# Editing a minibinder against a dodecin domain-containing protein

The target is a dodecin domain-containing protein.

Target sequence: MSSVARVTEISAVSEKSFEDAVKVGVERASQTLRGLQSAWIKEQEVKIDDSGAITGYKVHMLVTFVLE

Starting binder sequence: RSLARRRFVVTARLLGVSDADRGRAALAILRLADAVARAFGARLPTLVFRNDPRLRTRIIGITREGVDRREVERRIKRHVRAYFRRRGFRVRVR

Structure prediction before any mutation:
Amino acid sequence: MSSVARVTEISAVSEKSFEDAVKVGVERASQTLRGLQSAWIKEQEVKIDDSGAITGYKVHMLVTFVLE
Amino acid sequence: RSLARRRFVVTARLLGVSDADRGRAALAILRLADAVARAFGARLPTLVFRNDPRLRTRIIGITREGVDRREVERRIKRHVRAYFRRRGFRVRVR
Repeated sequence: MSSVARVTEISAVSEKSFEDAVKVGVERASQTLRGLQSAWIKEQEVKIDDSGAITGYKVHMLVTFVLE
Repeated sequence: RSLARRRFVVTARLLGVSDADRGRAALAILRLADAVARAFGARLPTLVFRNDPRLRTRIIGITREGVDRREVERRIKRHVRAYFRRRGFRVRVR
């Protein structure tokens, strides 16, 4: 028996933290796709304005869903 | 003037992480990004973390004009080393 999984790259942004960005991204993905197995956090980027203030936290994730 | 002169890369790799500790390690890497951003972000108009499945993270930064790039890089390495060691991980930082 073989199985197939789909890997989809998504991005999410939070004004609070990288952890919050991950949570929001996973929650949003789970609403649309069934069989969520894992999320690999590929990249994190800090948004910083001219004054040096952090204005955002962006994550890029590879989320894996089982297709059966 | 040149972005190349203000750019640095610091690499941290967690060593000998058991399967049981994989989740804790991944979370520590996620939270490291927040800690580094809060500590150093004012000097770094660009700060990006690229992660590798083998529990390696690359910290890519560009300093503001007039900031001593090598000193910021050294401070980040020290901070990262202490961060992971305090959480019980062996780490190699370059």

Every structure and change in binding described here is a computer prediction, with none measured experimentally.

## 1. L44Y

The binder's L44, in a loop, grazes target I48. The mutant ranks lower than the starting design, our initial baseline, and has no reliable placement on the target. So light a contact does little to explain this, though the loop may accommodate tyrosine's ring poorly.

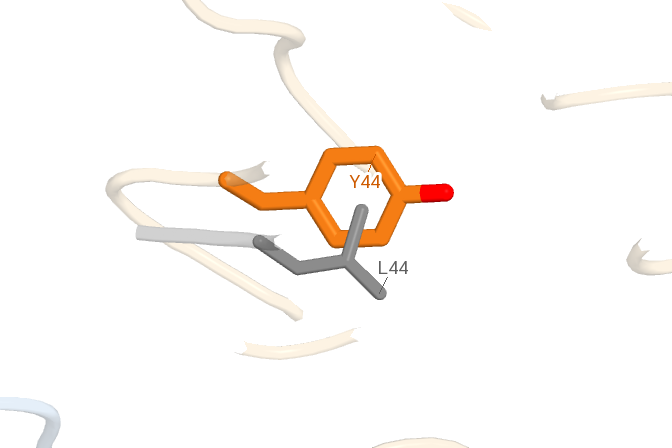
L44Y, with no target residue near enough to draw; close-ups show old side chains in gray, new ones in orange and target residues in blue. Only one of the repeated predictions is pictured each time, with dashes for its possible hydrogen bonds; the text counts only contacts that most of the models share.

## 2. L27M+A33I+F49I

In the binder's first helix, L27 brushes target E19 and A33 rests against target F18. On its second strand, F49 packs against target Q44 and pairs with it through the backbone. Predicted binding is weaker, and the pose is uncertain. Isoleucine could crowd position 33 or replace the ring at 49 poorly, but the effects cannot be separated.

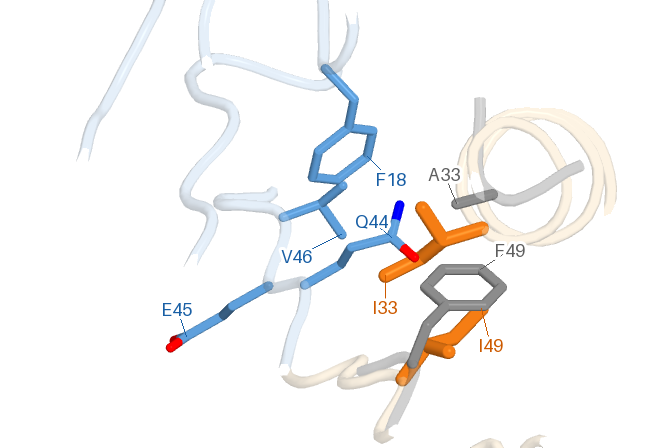
A33I and F49I with target F18, Q44, E45 and V46.

## 3. F49D+R64Y

Binder F49 pairs with target Q44, while R64, in a loop, hydrogen-bonds to the backbone of target D49. This mutant ranks much lower, with no dependable pose. Aspartate is a poor strand former and tyrosine removes a positive charge near an acidic target loop, so either could be responsible.

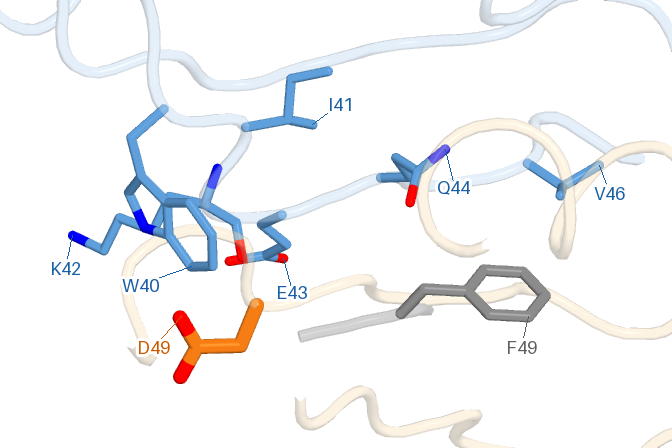
F49D, laid onto the baseline's pose, with target W40 through Q44 and V46.

## 4. L30R

The binder's L30 nestles against target F18, E19 and V22, and its backbone hydrogen-bonds to target Q44. The edit is predicted to be harmful, and the complex becomes uncertain. Although arginine could in principle pair with E19, this largely nonpolar patch probably suits leucine better.

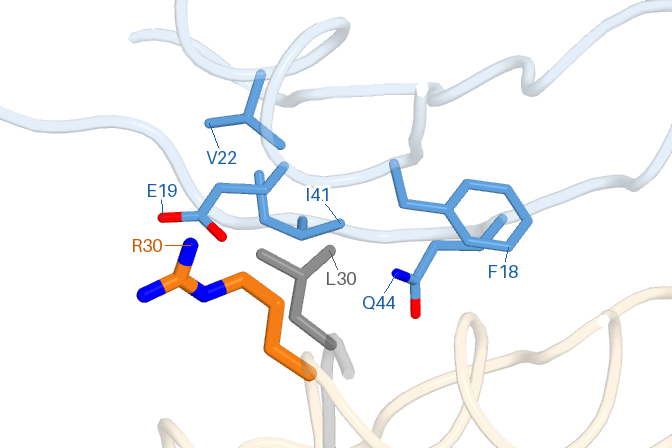
L30R with target F18, E19, V22, I41 and Q44.

## 5. D52M+K77R

Binder D52, on the second strand, skims target W40; K77, in the second helix, has no persistent target contact. The mutant comes out ahead in the prediction and becomes the baseline.

Neither new residue adds a contact. Elsewhere, binder D34 gains a hydrogen bond to target Y57, and L30 and R31 gain packing against target Q44 and E19, respectively, while F49 and P53 lose packing. Removing an acid that approaches an acidic target may help, but neither edit is isolated.

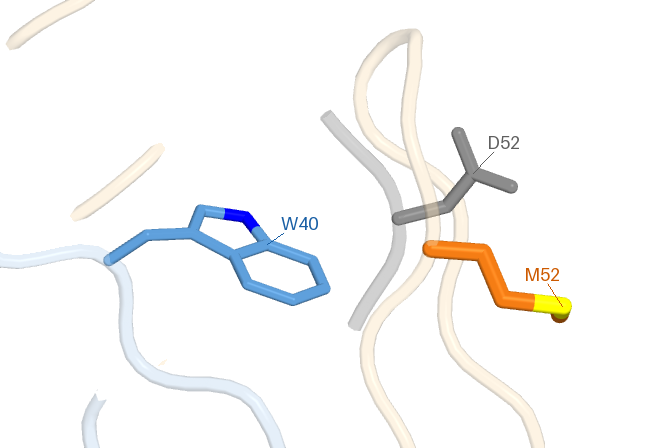
D52M with target W40.

## 6. L30P+L44V

Binder L30 now touches target F18, E19, V22, I41 and Q44, while L44 still grazes target I48. Predicted binding weakens. P30 keeps the backbone bond to Q44 but packs only against I41, and V44 remains marginal. The binder's D34 also loses its bond to target Y57. Proline is the likelier culprit, since it gives up leucine's packing and can distort a helix.

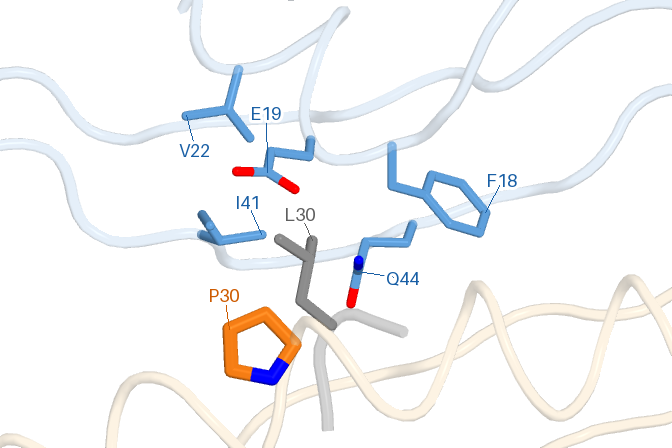
L30P with target F18, E19, V22, I41 and Q44.

## 7. L30M+L47W+R64Y

Alongside L30, this mutant changes binder L47, which pairs with and packs against target V46, and R64, which contacts target D49 and D50. It falls far behind the baseline in the prediction and cannot be placed reliably. Methionine is a mild substitution, so tryptophan's bulk or the lost arginine may matter more.

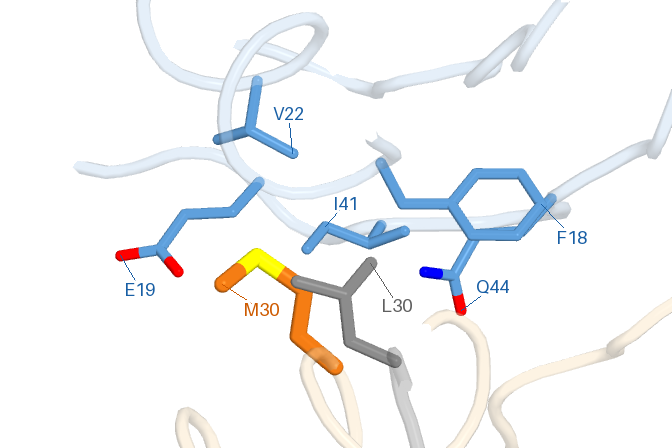
L30M with target F18, E19, V22, I41 and Q44.

## 8. G41A

The binder's G41, late in the first helix, makes only glancing contact with target I48 and G52. The edit is predicted to be advantageous and joins the baseline.

A41 packs against target I48 and I54. Its methyl group probably fills a small hydrophobic gap, and alanine also favors a helix more than glycine does. Binder D34 gains contacts with target S17 and F18, and F49 regains its packing on target Q44, while L30 and R31 shed some packing.

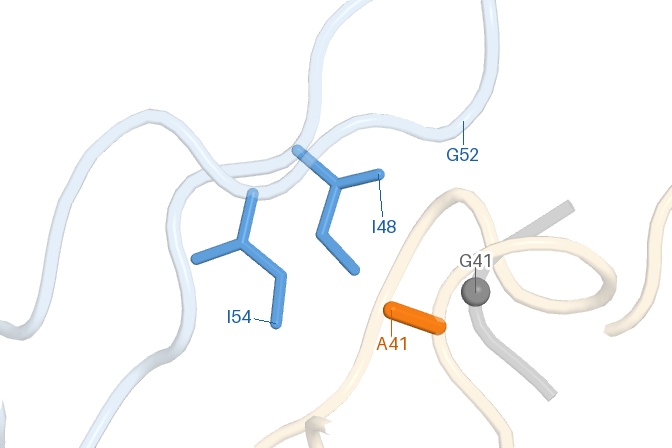
G41A with target I48, G52 and I54.

## 9. L30K+R31N+N51Y

Binder L30 covers the target's F18 patch, and R31 forms a salt bridge with target E19. N51, on the second strand, touches target W40 and hydrogen-bonds to Q44 and the backbones of I41 and K42. Predicted binding is much weaker, with no trustworthy pose. The edits plausibly undermine hydrophobic packing, charge pairing and hydrogen bonding all at once.

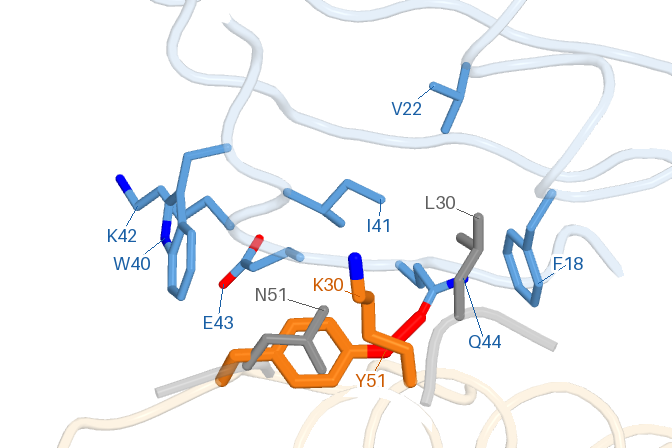
N51Y and L30K with target F18, V22 and W40 through Q44.

## 10. A42P+P45I+D68S

Binder A42, at the end of the first helix, brushes target G52, and P45, on the second strand, brushes target I48. D68 lies in a loop without lasting target contact. The mutant ranks higher, so all three edits carry forward.

The new residues touch the target no more than the old ones, though binder R38 gains a hydrogen bond to target Y57. Isoleucine suits a strand better than proline and serine removes an acid, but these remain possible explanations only.

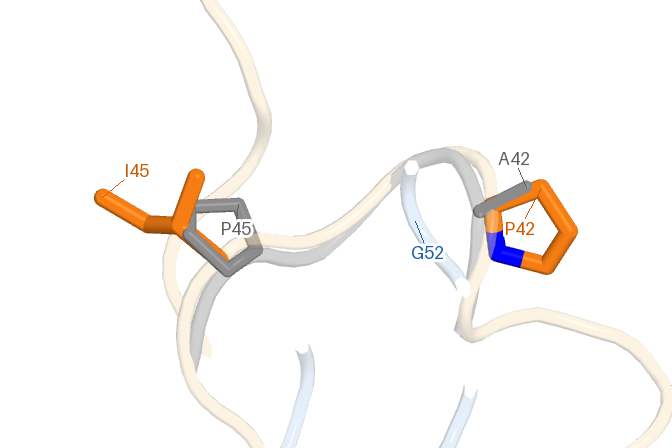
A42P and P45I with target G52.

## 11. D34E+A37P+L47I

Binder D34 lies against target S17 and F18 and hydrogen-bonds to the F18 backbone. A37 and L47 both pack against target V46. Together the edits are predicted to be damaging.

The replacements keep most of these contacts, although E34 loses S17. More tellingly, binder L30 leaves target F18, E19 and V22 for I41. A mid-helix proline or the longer acid may shift the helix.

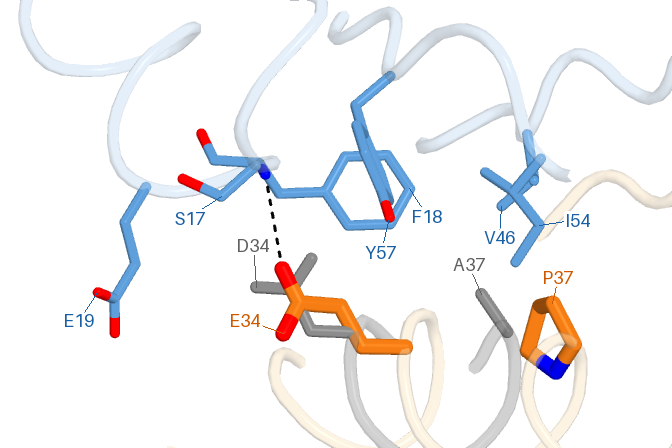
D34E and A37P with target S17, F18, E19, V46, I54 and Y57.

## 12. N51Y

Here binder N51 changes alone, starting from its hydrogen bonds to target I41, K42 and Q44. The mutant ranks far lower.

Y51 keeps only the backbone pairing with K42. Binder L30 also loses target F18 and V22, and R38 loses target Y57. Asparagine's short amide probably secures this end of the strand in a way tyrosine cannot, with consequences reaching the helix.

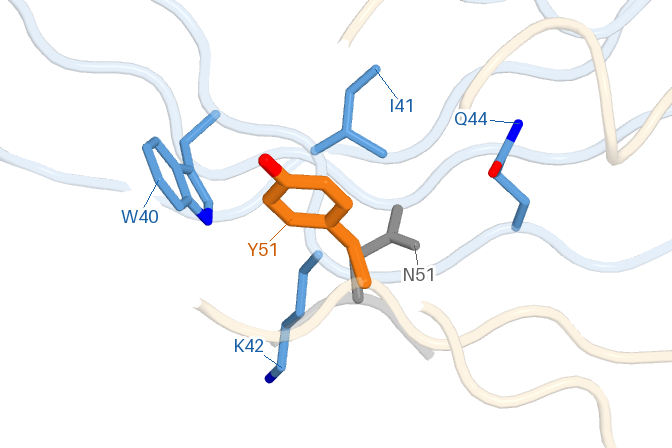
N51Y with target W40, I41, K42 and Q44.

## 13. P42A

This edit restores alanine at binder position 42, where proline skims target G52. It is predicted to be harmless, ranking about level, and the baseline keeps P42.

A42 makes the same faint contact, and binder R38 loses its bond to target Y57. Neither the proline nor that bond seems essential, which suggests the gain in mutant 10 came from P45I, D68S or both.

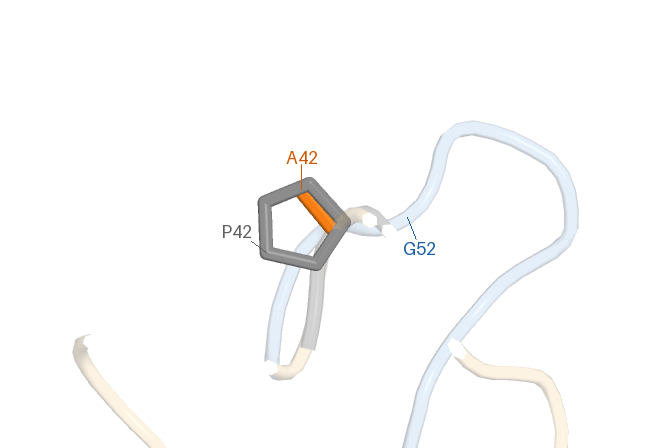
P42A with target G52.

## 14. L30H+R31E+N51Q

The binder residues replaced are L30 on the target's F18 patch, R31 paired with target E19, and N51 bonded to target I41, K42 and Q44. The mutant comes out behind in the prediction.

H30 packs against I41 instead of the patch, and E31 has no stable contact, plausibly because E19 repels it. Q51 packs against W40 and K42 and keeps the K42 and Q44 bonds, but misses the I41 backbone. Any of these losses could contribute.

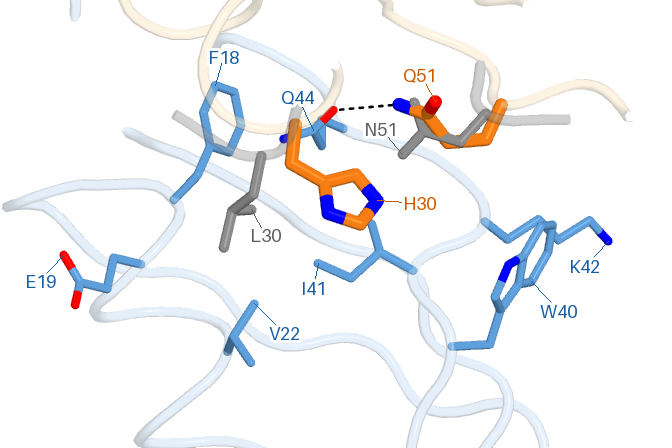
N51Q and L30H with target F18, E19, V22, W40, I41, K42 and Q44.

## 15. L30E+A37V+R38Y

All three edits fall in the binder's first helix: L30 sits on target F18, E19 and V22, A37 meets target V46, and R38 hydrogen-bonds to target Y57 and the K16 backbone. They are predicted to be very harmful, leaving the pose unresolved. Glutamate would bring charge onto a greasy patch beside E19, although valine's branching and the lost arginine may also hurt.

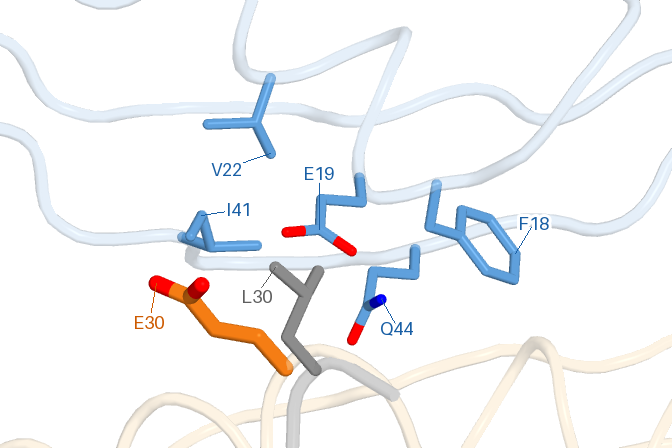
L30E, laid onto the baseline's pose, with target F18, E19, V22, I41 and Q44.

## 16. R31H+R50W+N51W

Binder R31 and R50 form salt bridges with target E19 and E43, respectively, and N51 bonds to target I41, K42 and Q44. Predicted binding is weaker than the baseline's.

H31 hydrogen-bonds to E19 and W50 packs against E43, so both salt bridges are gone. W51 spreads over W40, I41 and K42 and keeps the K42 and Q44 bonds, but loses the one to I41. Extra aromatic packing apparently fails to repay the lost polar interactions.

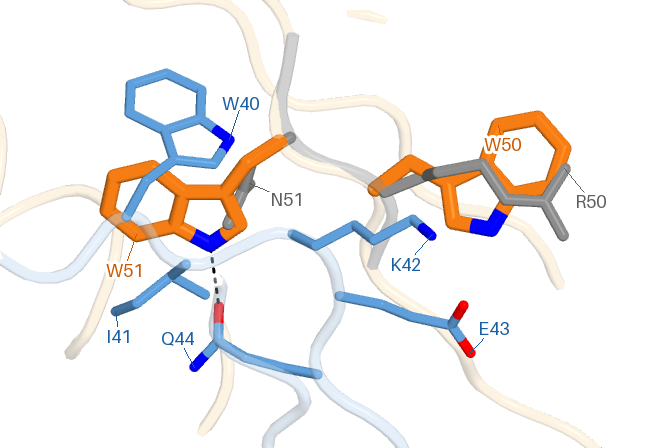
N51W and R50W with target W40 through Q44.

## 17. A33D+R38E+R50W

Binder A33 rests on target F18, R38 bonds to target K16 and Y57, and R50 pairs with target E43. The mutant ranks well below the baseline.

D33 stays on F18 and gains packing and a hydrogen bond with target Q44, while binder L30 loses its backbone bond to Q44. E38 only brushes target I54 and Y57, and W50 again trades a salt bridge for packing. Replacing two arginines while adding two acids probably suits this acidic surface poorly.

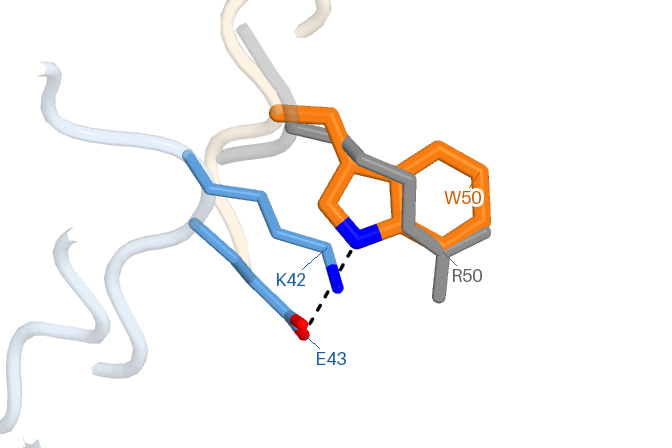
R50W with target K42 and E43.

## 18. R22E+A33S+T57S

Of these binder residues, only A33 steadily touches the target, at F18; R22 lies in the first helix and T57 in the third strand. Predicted binding is far weaker.

E22 and S57 make no stable contacts. S33 stays on F18 and hydrogen-bonds to target Q44, while binder L30 and N51 both lose their bonds to it. As with D33, a polar side chain may divert Q44 from its partners, although the charge reversal at 22 could also matter.

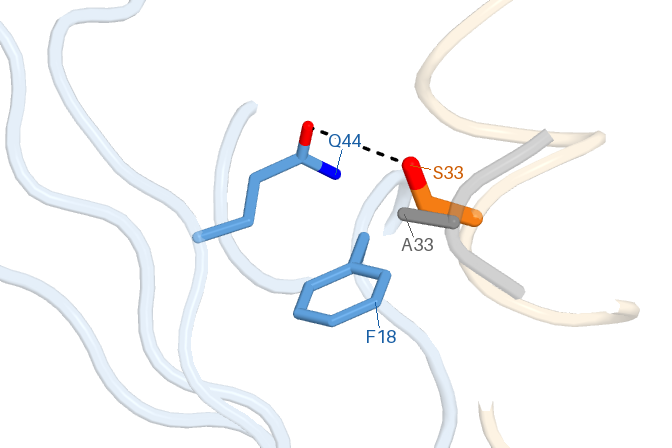
A33S with target F18 and Q44.

## The resulting design and what the target wants

The best design is mutant 10, carrying G41A+A42P+P45I+D52M+D68S+K77R. It ranks far above the start, and its interface is predicted with confidence.

Final binder sequence: RSLARRRFVVTARLLGVSDADRGRAALAILRLADAVARAFAPRLITLVFRNMPRLRTRIIGITREGVSRREVERRIRRHVRAYFRRRGFRVRVR

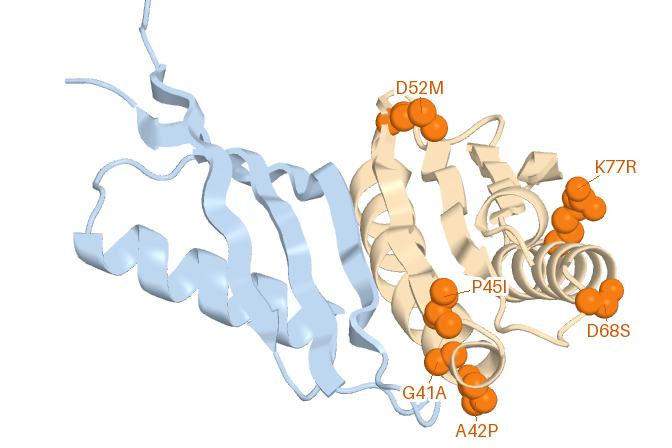
The final complex, with the target pale blue, the binder pale orange and side chains that differ from the start as orange spheres.

The predictions favor a binder that pairs a strand with the target's strand and lays a helix alongside. Binder L47, F49 and N51 make the backbone pairing with target V46, Q44 and K42, while V48 packs against target E43 and E45. Position 51 favors asparagine, whose bond to the target's I41 backbone none of the modelled replacements reproduces.

Along the binder's helix, the predictions favor leucine at 30 for target F18, E19 and V22, and alanine at 41 for target I48 and I54. Alanines at 33 and 37 and aspartate at 34 complete that face. Binder arginines supply polar contacts: R31 to target E19, R50 to E43, R38 to K16 and Y57, and R64 to the D49 and D50 backbone.

The predictions disfavor charge at binder position 30 and tyrosine at 44 or 51. With less certainty, because the edits came in combination, they also argue against prolines in mid-helix, polar side chains at 33 and replacing the interface arginines.